Engineer: What surface of the target does this nanobody cover?

Analyst: A short stretch of helix, the loop leading into it and a second loop nearby, which mix acidic and hydrophobic side chains. The target is a putative peptidoglycan binding domain-containing protein from a Thorarchaeota archaeon. All structures and outcomes here are computer predictions, with no laboratory measurement behind them.

Engineer: Here are the sequences, numbered straight along each chain with no antibody scheme.

Target: MAELERIFKIYDTTLLSREDPSRLLCIEGALALQIQEALVKTGFLDFVQEGFPESASRALQEWINTNNFENKARDDGMIWQSVLDFLLNQ

Starting nanobody: EVQLVESGGGLVQTGDSLRLSCAASGSISSDSMMAWFRQAPGKQRELVARVDGEGDLLYADFAKVRFTISRDTAKQTVYLQMSSLRPEDTAVYYCAVYEGILSYWGQGTQVTVSS

Predicted structure:
């Protein structure tokens, strides 16, 4: 990884910075269920389903945008640990 | 390899109670989450209830009052006690076990509630 890219990751640590790549989690299995449970609690999702269907993905994106995590939004089925921690502590 | 076997389904009348059981063969970790899902014809498979490795429970809204999930860790078995059954509870009920990114599923047990 280039030193400049490393510097951008450090700057992006919270809302305006990126986490270390080791804190990137795949949304599957138990995590997919937990994310949906949290989204239902917030009102962004109606009910929990098997897997992580498009309705859950859309609800997560809407929650991210509403909670000012746009610079950490992803479209590849992954979630940053910092975003996850905030979601699960609502 | 973990295999799950559900039992206890059947045909019952409105207002009846039914207890579903799901036993895991093969070793599952103490951190595993065990869950019940259900799927009515033409509908999505939806969570009914789950119990995590710490024993914390979560219920879908339709299940909160009428259903009780419990777990016997020594037997690696999860139960769903269903009370005051209604025709809309008619579905195939599936047991699931989650271990990190892995999920294991049973074959399902049919519950049919007649009016």
């Amino acid at each position: 990884m280039a030193e400049l890219e490393r510097i951008f990751k450090i700057y992006d640590t919270t809302l305006l910075s990126r986490e270390d790549p080791s804190r990137l989690l795949c949304i599957e299995g138990a995590l997919a269920l937990q994310i949906q449970e949290a989204l239902v609690k917030t009102g962004f999702l109606d009910f929990v389903q098997e897997g992580f269907p498009e309705s859950a993905s859309r609800a997560l994106q809407e929650w991210i945008n509403t909670n000012n995590f746009e610079n950490k939004a992803r479209d590849d089925g992954m979630i940053w640990q910092s975003v996850l921690d905030f979601l699960l502590n609502q | 390899e973990v295999q799950l076997v559900e039992s206890g389904g059947g045909l019952v009348q409105t207002g009846d109670s039914l207890r579903l059981s799901c036993a895991a063969s093969g070793s599952i970790s103490s951190d595993s989450m065990m869950a019940w899902f259900r799927q009515a014809p033409g509908k999505q498979r939806e969570l009914v209830a789950r119990v995590d490795g710490e024993g914390d429970l979560l219920y879908a809204d339709f299940a909160k009052v009428r259903f009780t999930i419990s777990r016997d860790t020594a037997k690696q078995t999860v139960y769903l006690q269903m009370s005051s059954l209604r025709p809309e509870d008619t579905a195939v009920y599936y047991c699931a076990v989650y271990e990190g990114i892995l999920s294991y599923w049973g074959q399902g047990t049919q519950v049919t509630v007649s009016s």

How do they meet?

Analyst: The binder's CDRs face the target from Glu28 to Glu37, while its framework lies along the target loop from Phe47 to Glu50. Each variant is compared with the parent, the best design so far.

Engineer: What happens with R50N and L58K, both in the binder's CDR2?

Analyst: Arg50 forms a salt bridge with the target's Glu37, and Leu58 packs against that same glutamate. The modelled interface deteriorates sharply, leaving no reliable pose. Losing the charge pair may be responsible, but the two replacements can't be separated.

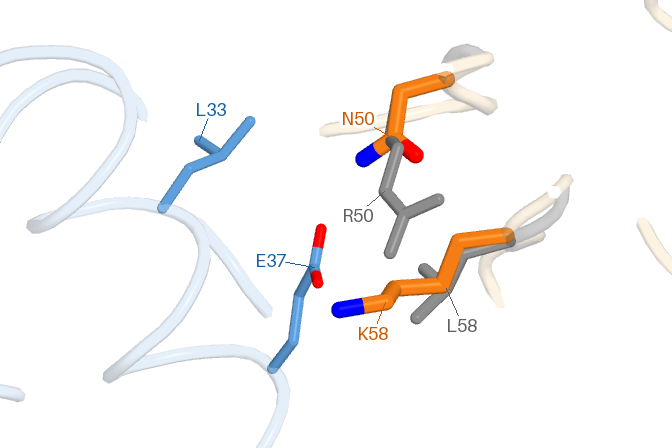
R50N and L58K laid onto the parent's pose near Leu33 and Glu37, with old side chains gray, new ones orange and target residues blue. Each close-up shows one of several predicted models, with close polar atoms joined by dashes; the description keeps to bonds found in a majority of the models.

Engineer: And Y98H with I101R, in CDR3?

Analyst: Tyr98 lies on the target's Gly29, Ala30 and Leu33, and Ile101 on its Glu28. This pair brings a large deterioration, and the binder's placement becomes uncertain. A smaller, more polar histidine may cover that nonpolar patch poorly, though the arginine could contribute.

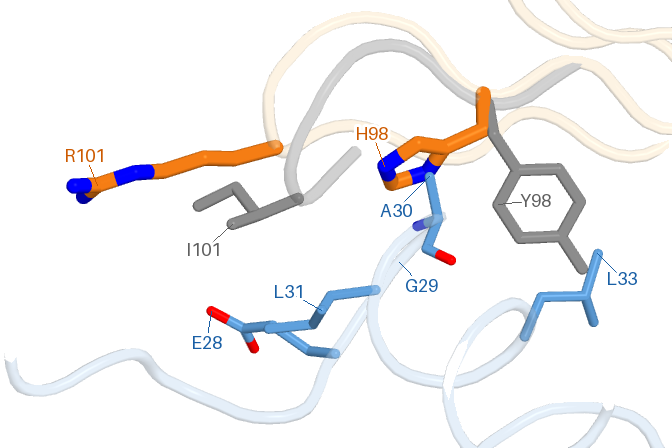
Y98H and I101R laid onto the parent's pose, with target residues Glu28 to Leu31 and Leu33.

Engineer: What about R50Y alone?

Analyst: It replaces the arginine paired with the target's Glu37. The modelled interface deteriorates severely, and no dependable pose emerges. Tyrosine can donate a hydrogen bond but has no positive charge, which suggests the salt bridge matters.

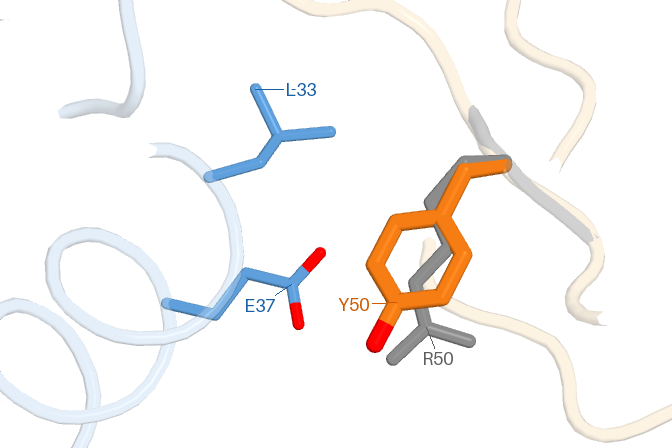
R50Y laid onto the parent's pose beside the target's Leu33 and Glu37.

Engineer: How do G100Y and I101Q fare?

Analyst: Gly100 in CDR3 makes a backbone hydrogen bond with the target's Ala30, while Ile101 rests on Glu28. The modelled interface deteriorates greatly. Neither new residue keeps a steady hold on the target. A ring may not fit where glycine sits, but glutamine's share is unknown.

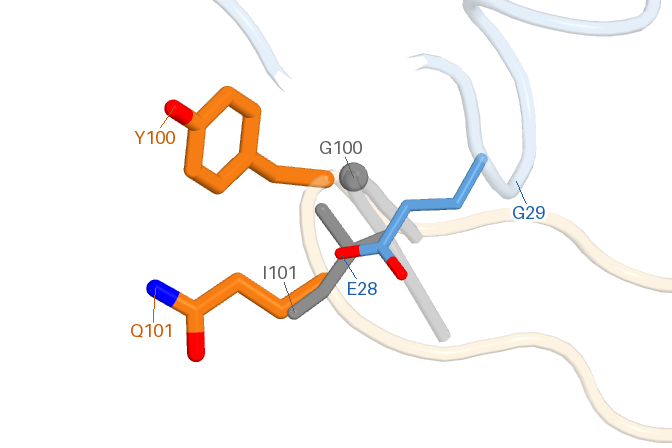
G100Y and I101Q with the target's Glu28 and Gly29.

Engineer: And G100S by itself?

Analyst: That adds a small side chain to the residue bonded to the target's Ala30. The modelled interface deteriorates. Serine keeps the hydrogen bond, so the contacts don't explain the loss. Perhaps the loop prefers a backbone shape that comes most easily to glycine.

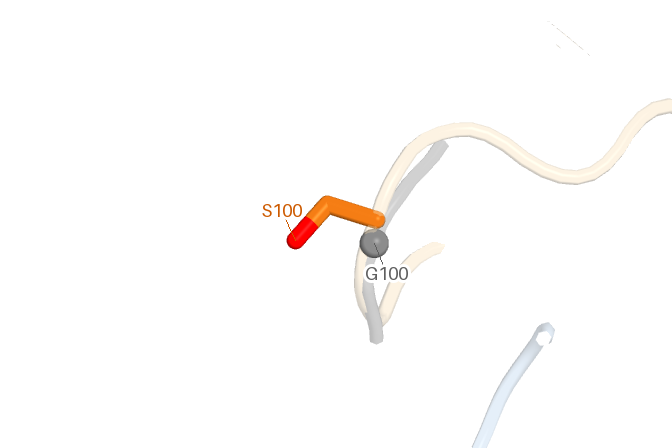
G100S, with no target residue near enough to be drawn.

Engineer: What do Y98S and I101E do?

Analyst: They replace the ring on the target's Gly29, Ala30 and Leu33, and the isoleucine on its Glu28. The deterioration is large, with no trustworthy pose. Serine offers little packing surface and glutamate could repel Glu28, so either might be at fault.

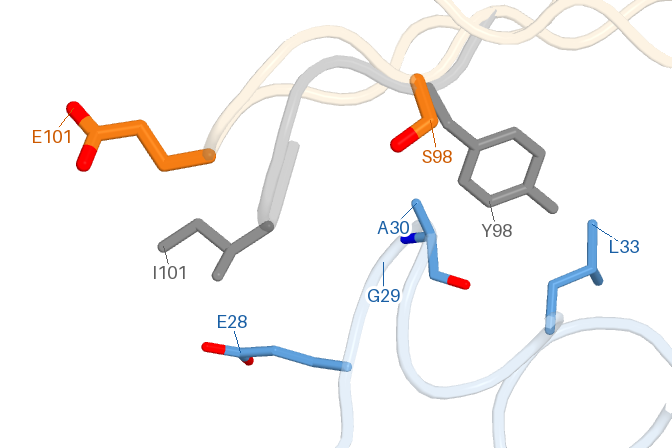
Y98S and I101E laid onto the parent's pose by the target's Glu28, Gly29, Ala30 and Leu33.

Engineer: Take R50G with I101V.

Analyst: The parent's Arg50 pairs with the target's Glu37, and its Ile101 touches Glu28. The modelled interface deteriorates badly, and the prediction settles on no convincing arrangement. Valine is a mild change, so I suspect the missing arginine, as with R50Y.

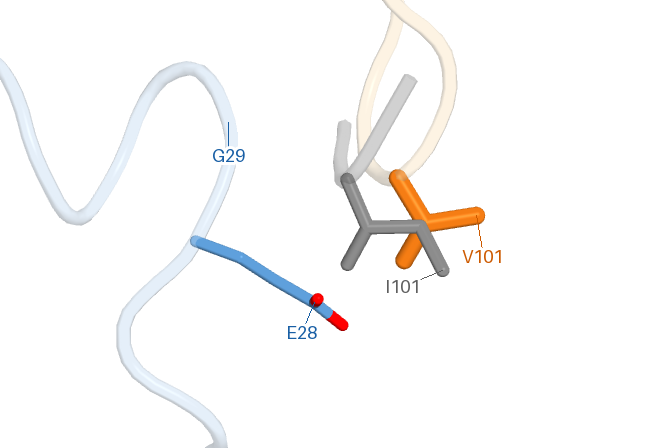
I101V laid onto the parent's pose near the target's Glu28 and Gly29.

Engineer: What about I101K?

Analyst: Here only the isoleucine against the target's Glu28 changes. The modelled interface is essentially unchanged, and the parent stays. Lysine packs on Glu28 too, without forming a salt bridge. This position apparently tolerates a positive charge, which points toward histidine as the trouble in the earlier Y98H and I101R pair.

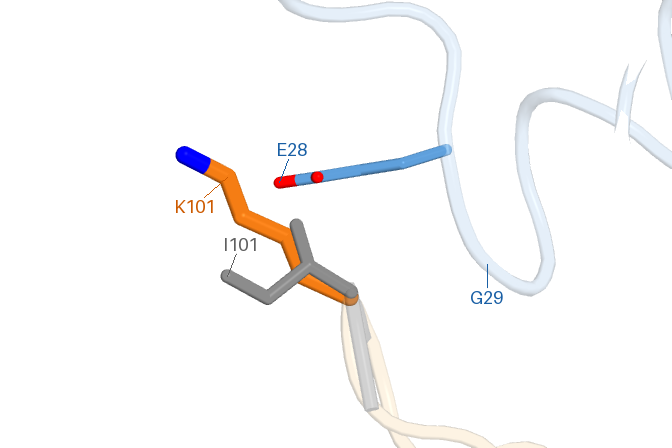
I101K beside the target's Glu28 and Gly29.

Engineer: And R50N together with G100P?

Analyst: Arg50 supplies the salt bridge to the target's Glu37, and Gly100 the backbone bond to Ala30. The modelled interface deteriorates steeply, and the pose is unreliable. Asparagine lacks the charge, while proline stiffens the backbone and has no amide hydrogen to donate. Either could be enough.

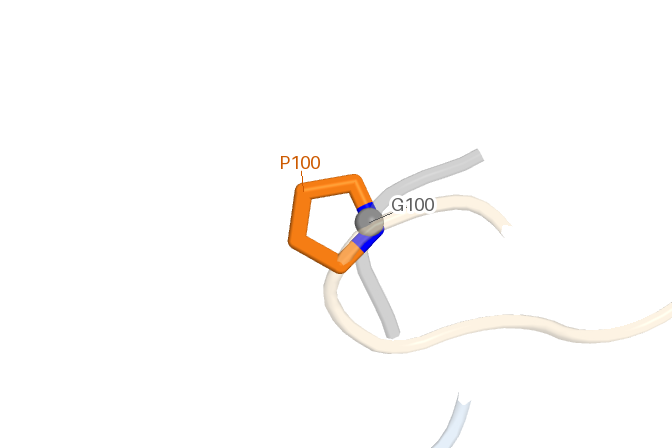
G100P, with no target residue within drawing range.

Engineer: How does L58I do?

Analyst: Leu58 in CDR2 packs against the target's Glu37. The modelled interface improves, and this variant becomes the parent. Isoleucine touches the same residue, so the contacts show no obvious cause. Branching closer to the backbone may steady the strand or fit the glutamate's carbon stem better.

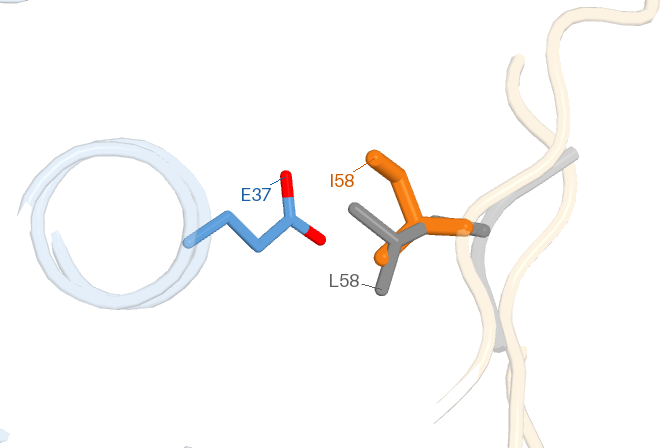
L58I next to the target's Glu37.

Engineer: What about Y98F and I101P on that parent?

Analyst: Tyr98 covers the target's Gly29, Ala30 and Leu33, and Ile101 meets Glu28. Together they improve the modelled interface, and both are carried forward. Phe98 and Pro101 keep those same partners. Dropping the hydroxyl may suit the nonpolar patch, and proline may hold CDR3 in shape, but neither can be credited alone.

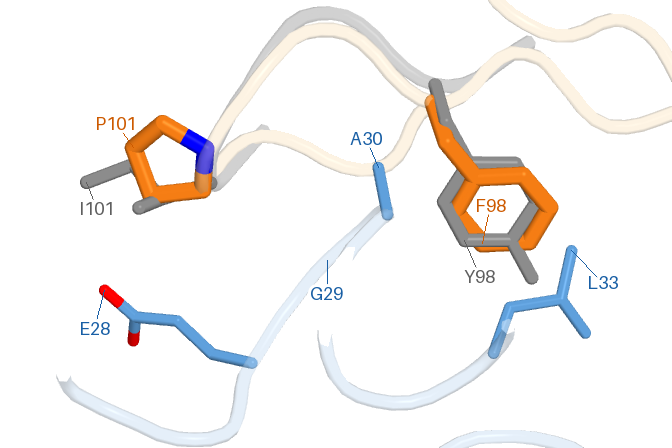
Y98F and I101P with the target's Glu28, Gly29, Ala30 and Leu33.

Engineer: Then R50D with P101I?

Analyst: Arg50 now both packs on the target's Glu37 and pairs with its charge, while Pro101 rests on Glu28. The modelled interface deteriorates heavily. Ile101 still reaches Glu28, but Asp50 puts a negative charge close to Glu37. Since earlier parents accommodate isoleucine, repulsion in place of attraction is the likelier main cause.

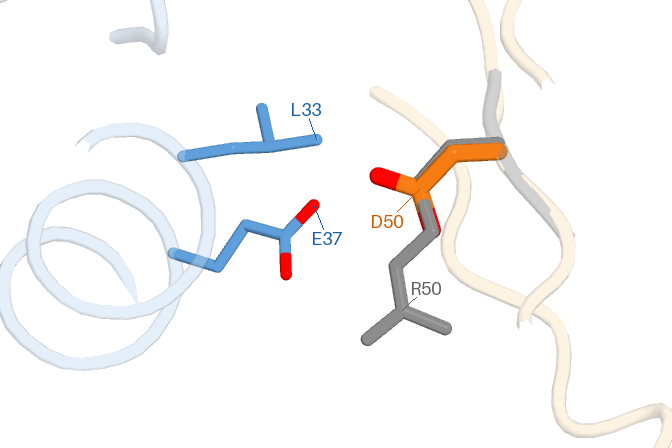
R50D near the target's Leu33 and Glu37.

Engineer: What does L57T do?

Analyst: Leu57 is in CDR2 and has no stable contact with the target. The modelled interface holds about level, so the replacement isn't kept. Threonine makes no stable contact either, which probably explains the indifference.

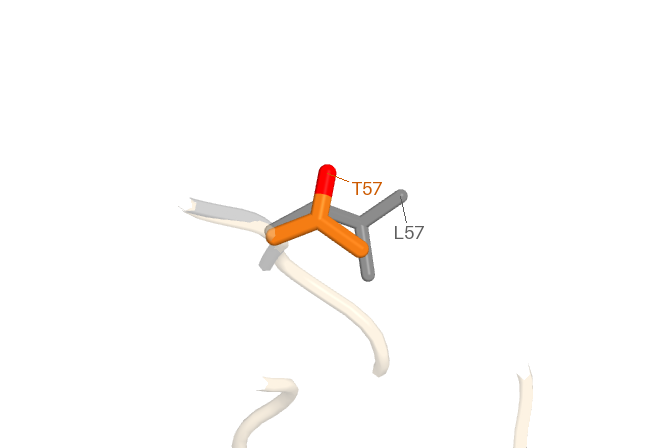
L57T, with no target residue close enough to appear.

Engineer: And G100R?

Analyst: Gly100 still provides the backbone bond to the target's Ala30. A large deterioration follows. Arg100 has no lasting contact, and the binder's Pro101 leaves Glu28 while Arg50 loses its packing on Glu37. The binder's Phe37 moves from Gln49 to Leu33, and its Met33 gains Ala30. The added bulk seems to shift the whole binder.

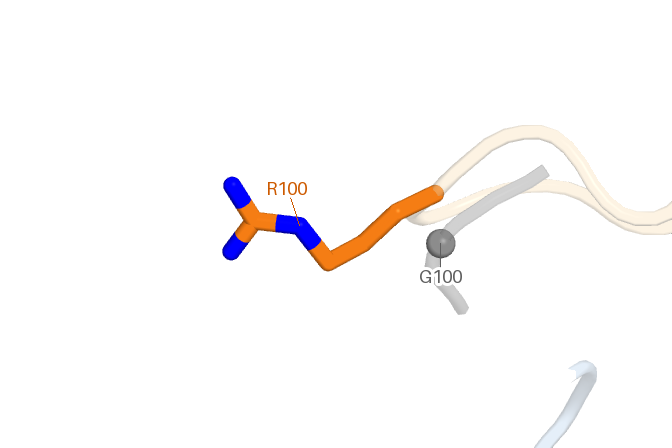
G100R, with no target residue near enough to be shown.

Engineer: How about G100M with P101R?

Analyst: These replace the glycine bonded to the target's Ala30 and the proline on its Glu28. The modelled interface deteriorates. Met100 only grazes the target from Glu28 to Leu31, Arg101 packs on Glu28, and the binder's Glu99 takes over the backbone bond to Ala30. That rearrangement may cushion the loss, though the replacements aren't separable.

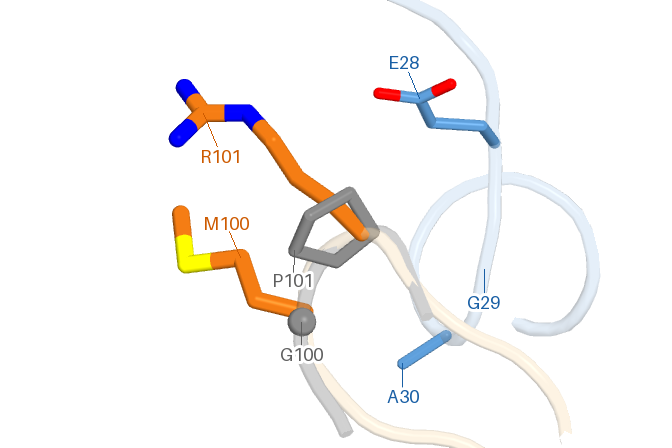
G100M and P101R with the target's Glu28, Gly29 and Ala30.

Engineer: What comes of G100F and L102F?

Analyst: Gly100 bonds to the target's Ala30, and Leu102, also in CDR3, just brushes Gly29. The modelled interface deteriorates by a wide margin. Neither phenylalanine stays in contact, the binder's Pro101 loses Glu28, and its Phe37 again trades Gln49 for Leu33. The resemblance to G100R suggests crowding at position 100, although L102F may add to it.

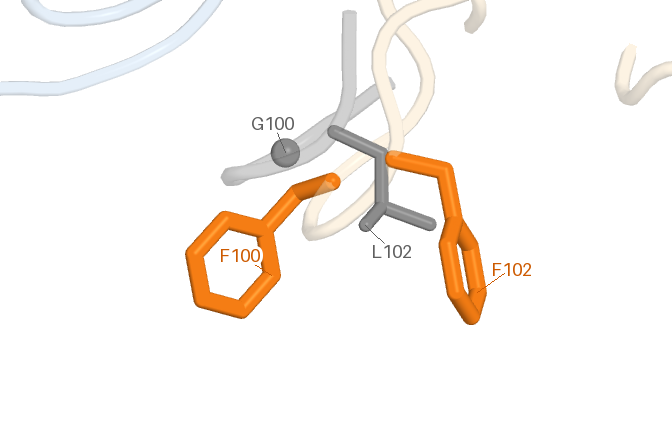
G100F and L102F, with no target residue close enough to be drawn.

Engineer: And M33I with E54D?

Analyst: In this parent, Met33 of CDR1 packs on the target's Gln34, and Glu54 of CDR2 has no steady partner. The modelled interface improves, making this the new parent. Ile33 packs on the target's Leu33, while Asp54 remains out of contact. The hydrophobic pairing is a plausible reason, but an indirect effect of Asp54 can't be excluded.

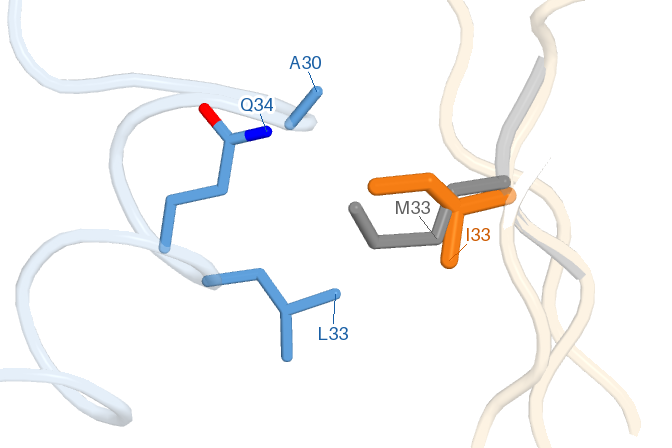
M33I with the target's Ala30, Leu33 and Gln34.

Engineer: What about I33Y?

Analyst: The binder's Ile33 sits against the target's Leu33. With tyrosine, the modelled interface deteriorates drastically. The ring touches both Leu33 and Gln34 and adds a hydrogen bond to Gln34, so the contacts alone don't account for it. Its bulk may prevent the surrounding surfaces from seating well.

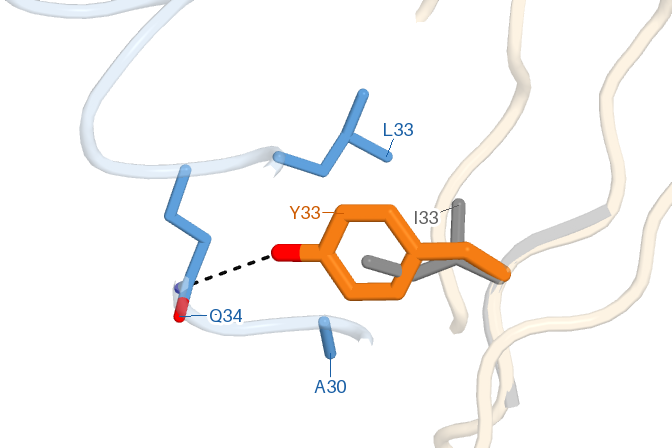
I33Y with the target's Ala30, Leu33 and Gln34.

Engineer: Which design comes out best overall?

Analyst: The one carrying M33I, E54D, L58I, Y98F and I101P. Its interface is confidently predicted and greatly improved over the start.

Final nanobody: EVQLVESGGGLVQTGDSLRLSCAASGSISSDSIMAWFRQAPGKQRELVARVDGDGDLIYADFAKVRFTISRDTAKQTVYLQMSSLRPEDTAVYYCAVFEGPLSYWGQGTQVTVSS

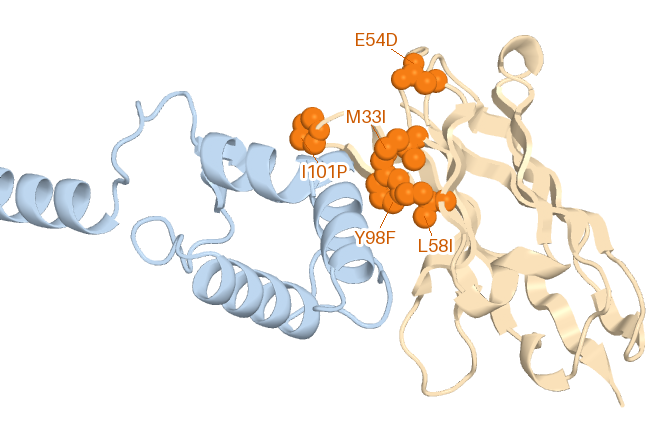
The whole final complex, with the target pale blue, the binder pale orange and side chains that differ from the start as orange spheres.

Engineer: So what does this target want from a binder?

Analyst: The predictions favor arginine at binder position 50, paired with the target's Glu37, and isoleucine over leucine beside it at 58. They favor an aromatic ring at 98, phenylalanine in the best design, over the target's Gly29, Ala30 and Leu33, and a modest hydrophobic side chain at 33. Position 100 does best as glycine, bonded through its backbone to Ala30. Position 101, against Glu28, is more permissive, with proline in the best design.

The framework also carries the modelled interface. The binder's Arg45 makes a salt bridge and a backbone bond with the target's Glu50, and its Leu47 makes a backbone bond with Val48. Its Phe37, Gln44, Glu46 and Trp105 pack along that same target loop. No variant changes these, so their preferences are untested.

The predictions argue against neutral or acidic residues at 50, any side chain at 100, tyrosine at 33 and, less certainly, small polar residues at 98. Here, subtle changes that preserve the existing fit fare better than added bulk, even when that bulk brings new contacts.